User: The target is the NIF system FeS cluster assembly NifU N-terminal domain-containing protein from Mycoplasma.

Target sequence: MPRREIFRLFRSNKYLGKGGESSNGVDLIESNGCNDWCNISFSNTGKIENLKFDHRGCLISRASINALLEAISNKTISEAKAILLNYKSMIMGDSYEFLSEELLLFKKIAKYSSRRSCLLVGCNFLIKRLDES

Starting minibinder sequence: SKKKKKKKLRKLKKKITRAYPKRARDYRRRIAAAENSGASSSEVQALKAEFQDYRIRYHNMLHLIEMELLD

Predicted complex (target, then binder):
Amino acid sequence: MPRREIFRLFRSNKYLGKGGESSNGVDLIESNGCNDWCNISFSNTGKIENLKFDHRGCLISRASINALLEAISNKTISEAKAILLNYKSMIMGDSYEFLSEELLLFKKIAKYSSRRSCLLVGCNFLIKRLDES
Amino acid sequence: SKKKKKKKLRKLKKKITRAYPKRARDYRRRIAAAENSGASSSEVQALKAEFQDYRIRYHNMLHLIEMELLD
Repeated sequence: MPRREIFRLFRSNKYLGKGGESSNGVDLIESNGCNDWCNISFSNTGKIENLKFDHRGCLISRASINALLEAISNKTISEAKAILLNYKSMIMGDSYEFLSEELLLFKKIAKYSSRRSCLLVGCNFLIKRLDES
Repeated sequence: SKKKKKKKLRKLKKKITRAYPKRARDYRRRIAAAENSGASSSEVQALKAEFQDYRIRYHNMLHLIEMELLD
């Protein structure tokens, strides 16, 4: 069990947003932890740079966000979308191609289908954001 | 023993998951009551923050138990 590596990712402040200001407090109330709040920003100069996130939620969603940002940092939009879709496929139990060691940590946790929402919070946010850019 | 530890963890998981719906319903009732009675924005936000803190602790506890059960 990769417990130590999950906690290292959870505690990482590498991409944590400055100021920590989220939305108002009203939108932090969800029916389950799977709807954890996150906001992720970046600049695109031909590659994804200056990744920052704000987050309020469980340790798993935060750990997965940190691993995802590490994987897509300095990638093109196209490369990042491919990584995100492969990660999502892995979490959903479908076939997937190469993923980083840090992202592979979450494969075993994905066995619990009730946990998939937590694992996909950052991924779904990023897919939507990259589709809008 | 490892077997006894896992049995205790499954029992704990069952206990906290059974408690969650009641605690969540209580928080939702308290928040709605505060909003309907015209409580200040800060009072409503304090209740919402308290509920979110409980939810985060609940899900973290489940994650920790489940990681231990997976070995």

All structures and binding outcomes here are computed predictions, and none has been measured.

Is binding lost with Ala49→Glu + Gln52→Trp in the binder?

Reply: No, it is predicted to improve plainly. Ala49 only grazes the target's Arg56, whereas Glu49 forms a salt bridge and a backbone hydrogen bond with it. Trp52 keeps glutamine's contact with that arginine, and its broad ring also reaches the target's Leu28 and Trp37. Either edit could be responsible, and both carry forward in what is now the current lead.

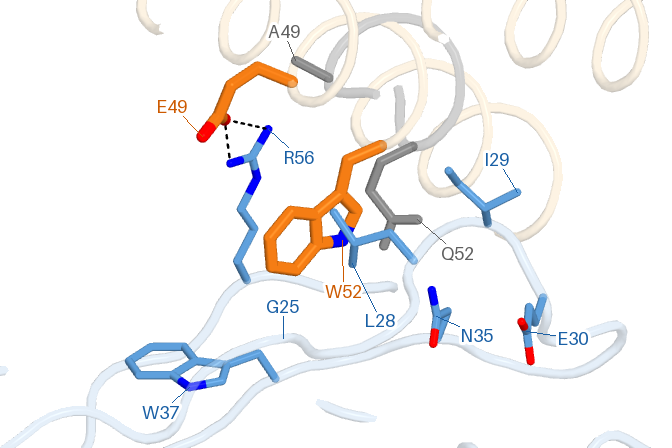
Ala49→Glu + Gln52→Trp near the target's Leu28, Trp37 and Arg56, with old side chains gray, new ones orange and target residues blue. Each close-up shows one of several predicted models, with close polar atoms joined by dashes; some don't hold up in repeat predictions, and the text doesn't count them.

User: Suppose Glu49→Phe + Ile56→Val were present. Would this become a poorer binder?

Reply: Yes, a far poorer one in the prediction, with no reliable bound arrangement. Phenylalanine cannot make Glu49's salt bridge to the target's Arg56, and valine is a carbon short of the isoleucine that rests against the target's Arg56 and Gly57. Either loss may matter.

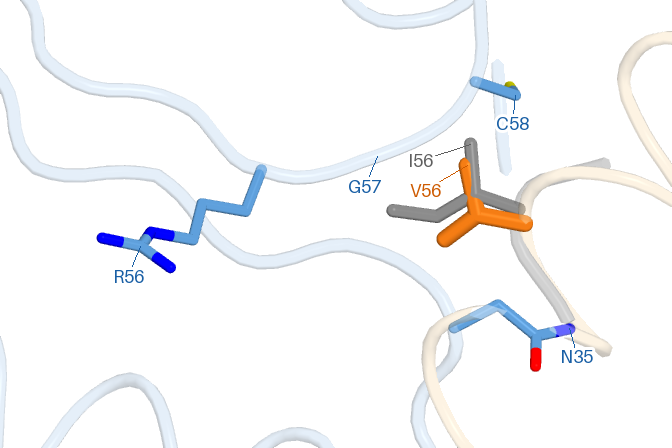
Ile56→Val beside the target's Arg56, Gly57 and Cys58.

User: Can the Arg28→Lys + Ile56→Val + Asn60→Val + Leu70→Ala mutant out-bind the current lead?

Reply: No, it is predicted to fall far short and finds no convincing fit. In the current lead, the binder's Arg28 and Asn60 hydrogen-bond to the backbone of the target's Ile29 and Leu59, respectively, while Leu70 lies against the target's Met1 and Tyr112. Valine cannot replace asparagine's hydrogen bond, and positions 56 and 70 both shrink, so there are several possible causes.

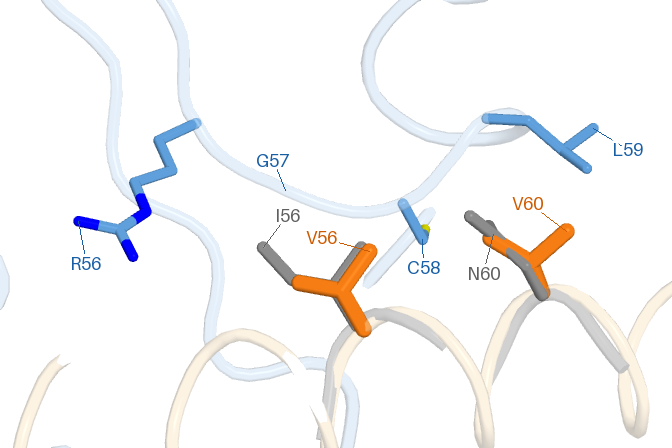
Ile56→Val + Asn60→Val, overlaid on the earlier design's pose, near the target's Arg56, Gly57, Cys58 and Leu59.

User: Does Glu49→Asp + Leu64→Tyr cost any binding?

Reply: Yes, predicted binding plainly declines. Asp49 keeps the salt bridge and hydrogen bond to the target's Arg56. Tyr64, however, loses leucine's hold on the target's Phe7 and Leu59. That makes it the likelier cause, perhaps because a larger, more polar ring suits this greasy patch poorly.

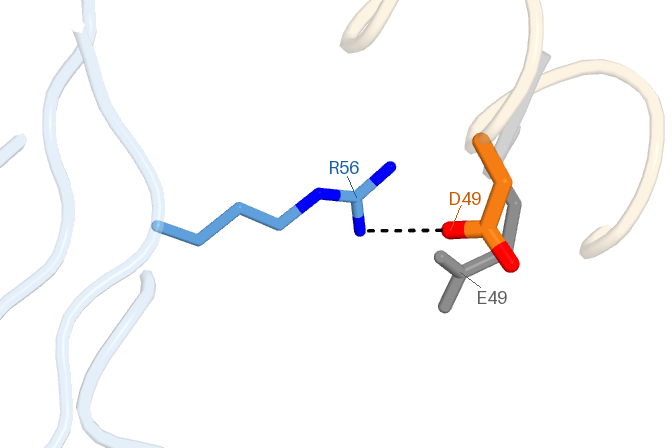
Glu49→Asp beside the target's Arg56.

User: Suppose the binder carried Trp52→Met + Leu62→Trp + His63→Trp + Met67→Gln. Would it be poorer?

Reply: Yes, it is expected to be far poorer, and no dependable complex emerges. The binder's His63 normally nestles among the target's Cys58, Ile60, Arg115 and Cys118, where tryptophan may be too bulky. The mutant also adds bulk next door at 62, removes the ring at 52 and turns Met67, which touches the target's Met1 and Arg3, polar. These effects cannot be separated.

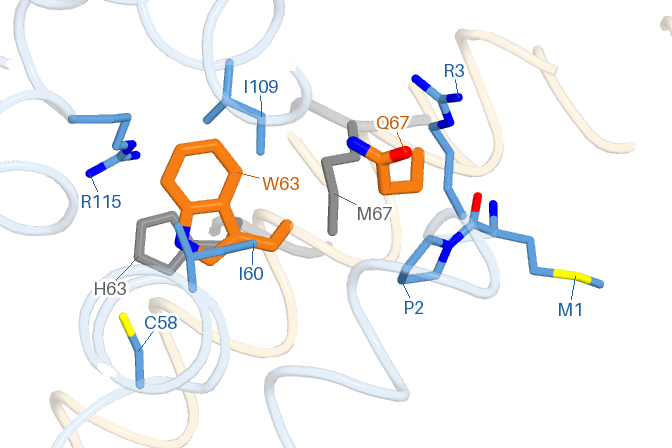
His63→Trp + Met67→Gln near the target's Met1, Arg3, Cys58, Ile60 and Arg115.

User: Can Glu68→Asp + Leu70→Ser beat the current lead?

Reply: No, the prediction is roughly a tie. Asp68 retains the salt bridge to the target's Arg3, while little Ser70 only brushes the target's Met1 and Tyr112, which leucine covers. That contact seems dispensable here. Neither edit is kept.

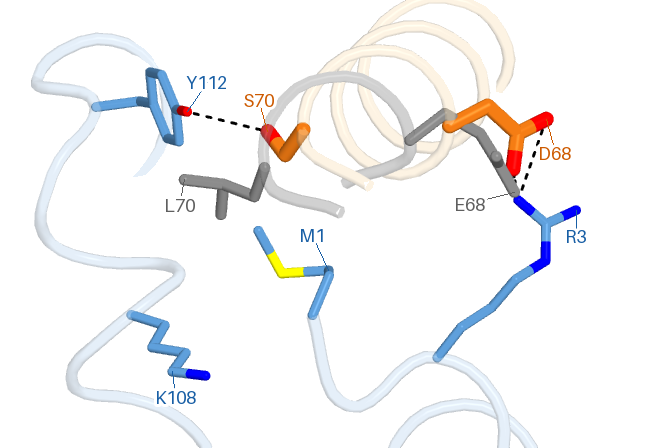
Glu68→Asp + Leu70→Ser near the target's Met1, Arg3 and Tyr112.

User: Is binding lost with Arg55→Met + Asp71→Ala?

Reply: No, it is predicted to be preserved. Met55 leans on the target's Asn35 as arginine does. Ala71 gives up a salt bridge with the target's Arg3, suggesting that this pairing at the binder's tip adds little. The current lead stays.

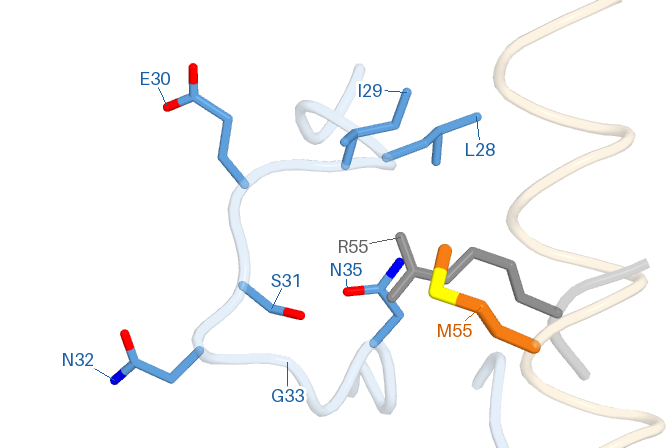
Arg55→Met near the target's Gly33 and Asn35.

User: Suppose His63→Arg + Glu66→Asp were present. Would binding be poorer?

Reply: Yes, far poorer by prediction, without a credible docked structure. Arginine would put a long, positive side chain in histidine's niche beside the target's Arg115, which may bring both crowding and repulsion. Asp66 also has less reach than the glutamate that touches the target's Tyr112.

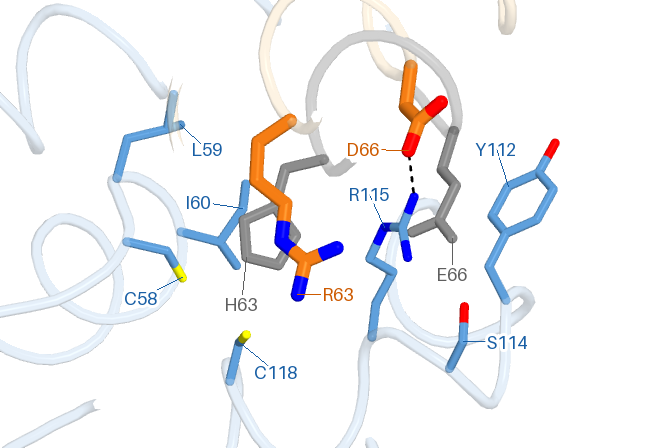
His63→Arg + Glu66→Asp near the target's Cys58, Ile60, Tyr112 and Arg115.

User: Can the Tyr58→Arg + Asn60→Leu mutant out-bind the current lead?

Reply: No, its computed binding falls far short, and its placement is uncertain. The binder's Tyr58 has no lasting target contact, whereas Asn60 sits against the target's Cys58 and Leu59 and hydrogen-bonds to the latter's backbone. Leucine is similar in size but cannot make that bond, which is the likelier explanation.

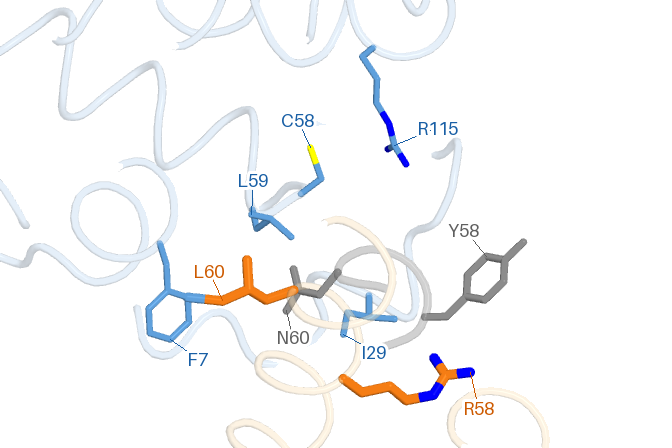
Tyr58→Arg + Asn60→Leu near the target's Cys58, Leu59 and Arg115.

User: Does binding suffer with His59→Met + Met67→Glu?

Reply: Yes, it plainly declines in the prediction. Met59 loses histidine's hydrogen bond to the backbone of the target's Gly33. Glu67 gains a salt bridge with the target's Arg115, but the binder shifts, and its positions 67 and 70 both lose touch with the target's Met1. The new charge pair apparently does not make up for these losses.

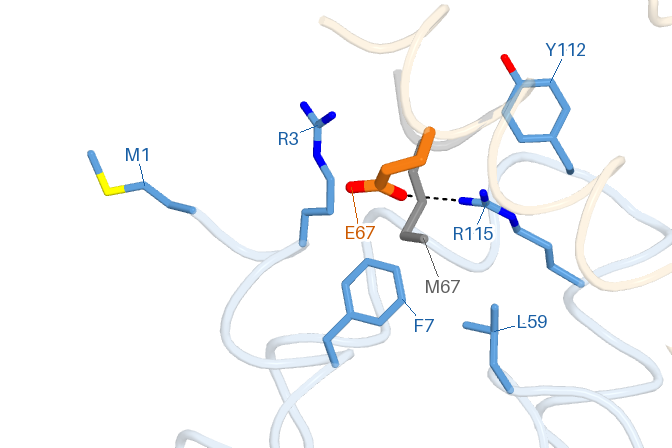
Met67→Glu near the target's Met1, Arg3, Phe7 and Arg115.

User: Suppose Arg55→Asn + Glu68→Arg were present. Would this be a poorer binder?

Reply: No, it is predicted to be a plainly better one. Asn55 still touches the target's Asn35, while Arg68 trades a salt bridge with the target's Arg3 for contact between like charges, so the edited residues do not explain the gain. Closer packing elsewhere might: the binder's His63, Met67 and Leu70 pick up the target's Leu59, Ile6 and Lys108, respectively. Both edits join the current lead.

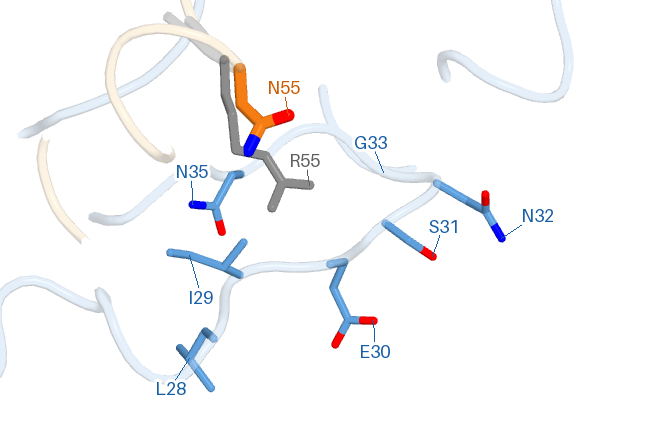
Arg55→Asn near the target's Gly33 and Asn35.

User: Can Tyr20→Leu + Glu49→His + Ile56→Tyr + Asp71→Ala out-bind that?

Reply: No, it is expected to fall far short. Tyr56 adds a hydrogen bond to the backbone of the target's Asn35, but His49 lets go of the target's Arg56, and the binder's Asp53 loses its salt bridge there too. Trp52 parts from the target's Trp37, possibly displaced by the tyrosine. Leu20 and Ala71 also shed contacts, so no single edit takes the blame.

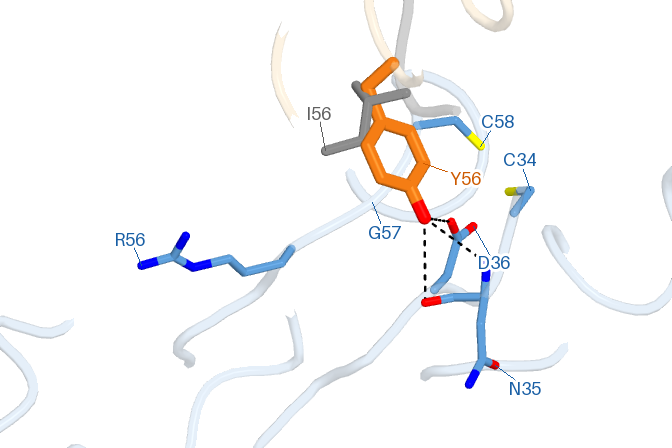
Ile56→Tyr among the target's Cys34, Asn35, Gly57 and Cys58.

User: Is binding lost with Gln45→Lys + His59→Asn?

Reply: No, predicted binding holds about level. Lys45 drops glutamine's contact with the target's Val26, and Asn59 swaps histidine's contact with the target's Cys34 for a hydrogen bond to its Arg115. Position 59 seems to accept another polar residue, but neither edit is kept.

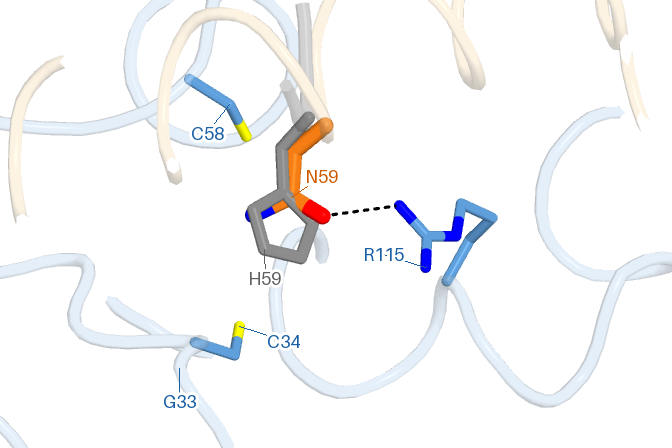
His59→Asn near the target's Cys34 and Arg115.

User: Suppose the binder had Lys48→Leu + Asn60→Phe. Would it be poorer?

Reply: Yes, far poorer in the model, which cannot place it reliably. Lys48 normally lies along the target's Val26 and Ile29, and leucine may not reach as well. Phe60, like valine and leucine before it, cannot hydrogen-bond to the backbone of the target's Leu59, a recurring loss that points toward Asn60.

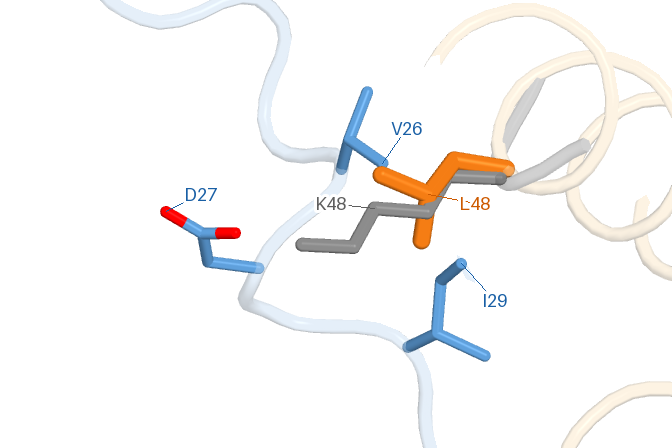
Lys48→Leu, overlaid on the earlier design's pose, near the target's Val26, Asp27 and Ile29.

User: Can the Pro21→Ala + Glu50→Gln + Asp53→Gln + Leu62→Ala mutant out-bind the current lead?

Reply: Yes, it is predicted to do plainly better, although none of the new side chains makes a firm target contact. Positions 21 and 50 stay clear, 62 still skims the target's Arg115, and Gln53 gives up a salt bridge with the target's Arg56. The gain may be indirect: the binder's Trp52 and Ile56 now reach the target's Gly57 and Cys58, respectively, and Asn55 hydrogen-bonds to the backbone of the target's Cys34. All four edits carry forward, with none singled out.

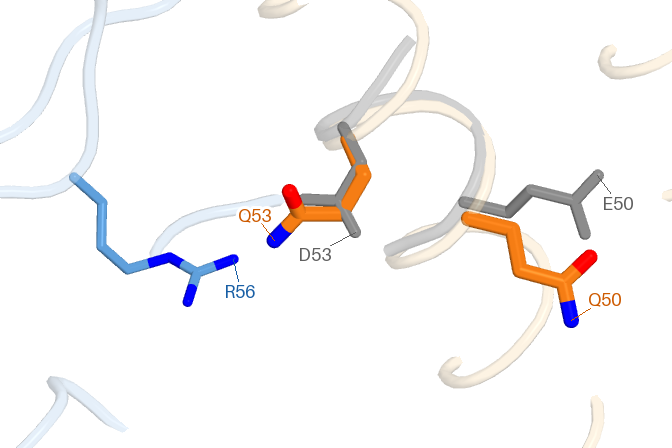
Glu50→Gln + Asp53→Gln near the target's Arg56.

User: Does Gln53→Tyr + Ile56→Trp weaken binding?

Reply: Yes, the prediction shows a plain decline. Tyr53 loses glutamine's faint contact with the target's Arg56. Trp56 hydrogen-bonds to the backbone of the target's Cys34, but the binder's Trp52 loses the target's Ile29, Arg56 and Gly57. As with tyrosine, a large ring at 56 may crowd out this neighbor.

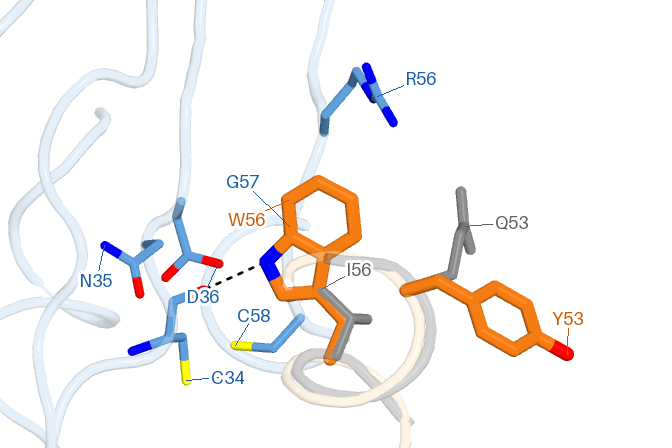
Gln53→Tyr + Ile56→Trp near the target's Cys34, Arg56 and Gly57.

User: Suppose Glu66→Gln + Arg68→Leu were present. Would the binder be poorer?

Reply: Yes, it is predicted to be far poorer. Neutral Gln66 loses the salt bridge to the target's Arg115 and only grazes its Tyr112, while Leu68 still touches the target's Arg3. The binder's Met67 and Leu70 also leave the target's Ile109. Glu66's charge may anchor this end of the helix, though Leu68 could contribute to the drop.

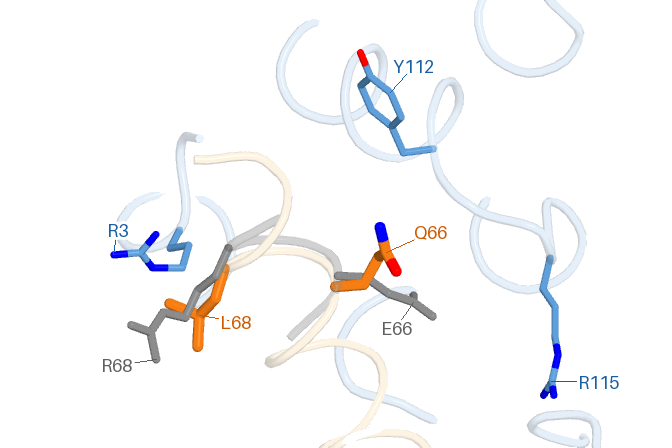
Glu66→Gln + Arg68→Leu near the target's Arg3, Tyr112 and Arg115.

User: Can His63→Tyr + Glu66→Lys out-bind the current lead?

Reply: No, it is computed to fall far short, with no trustworthy complex. Tyrosine may overfill histidine's space among the target's Cys58, Leu59, Ile60 and Arg115, and Lys66 replaces that arginine's acidic partner with a like charge.

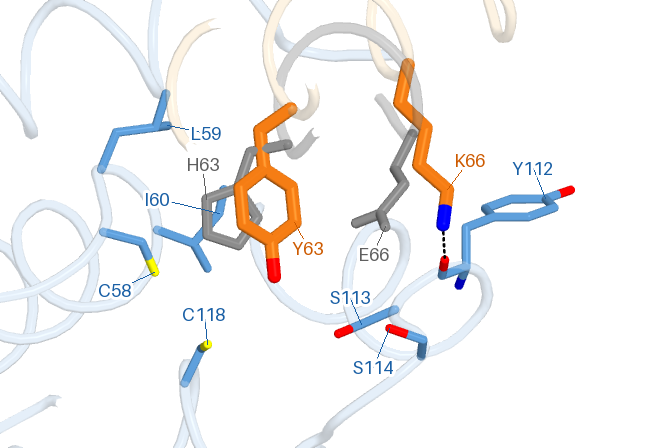
His63→Tyr + Glu66→Lys near the target's Cys58, Leu59, Ile60 and Tyr112.

User: Which design is best overall, and what does this target want?

Reply: The best carries Pro21→Ala + Ala49→Glu + Glu50→Gln + Gln52→Trp + Asp53→Gln + Arg55→Asn + Leu62→Ala + Glu68→Arg. It is predicted to bind far better than the start, with a confidently modelled interface.

Its sequence: SKKKKKKKLRKLKKKITRAYAKRARDYRRRIAAAENSGASSSEVQALKEQFWQYNIRYHNMAHLIEMRLLD

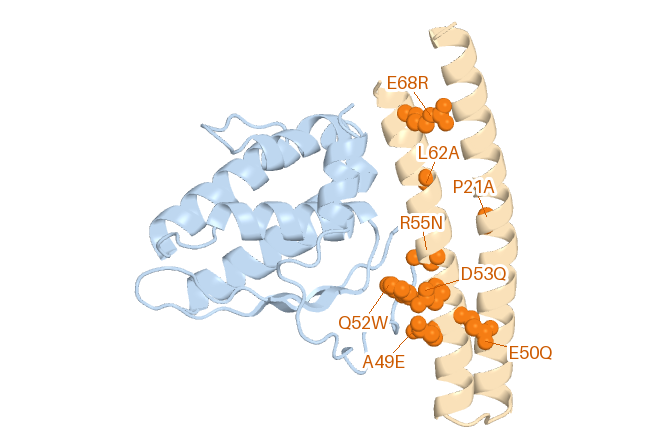
The whole final complex, with the target pale blue, the binder pale orange and side chains that differ from the start as orange spheres.

The predictions favor an interface carried by the binder's second helix, though each preference is inferred from edits made in combination. At one end, they favor an acid at 49 for the target's Arg56, tryptophan at 52 against the target's Ile29, Arg56 and Gly57, and isoleucine at 56 beside the target's Gly57 and Cys58.

In the middle, they favor polar residues that reach the target's backbone: Asn55 and His59 at its Gly33–Cys34 loop, and Asn60 at its Leu59. Histidine appears to be the right size at 63. Beyond it, Glu66 pairs with the target's Arg115, while nonpolar Leu64 and Met67 together cover the target's Ile6, Phe7, Leu59 and Ile109. Salt bridges from the binder's positions 53, 68 and 71 look optional.

The predictions argue against valine or large rings at the binder's position 56, nonpolar residues at 60, larger side chains at 63, tyrosine at 64, polar or charged replacements for Met67, and shortening, neutralizing or reversing the charge of Glu66.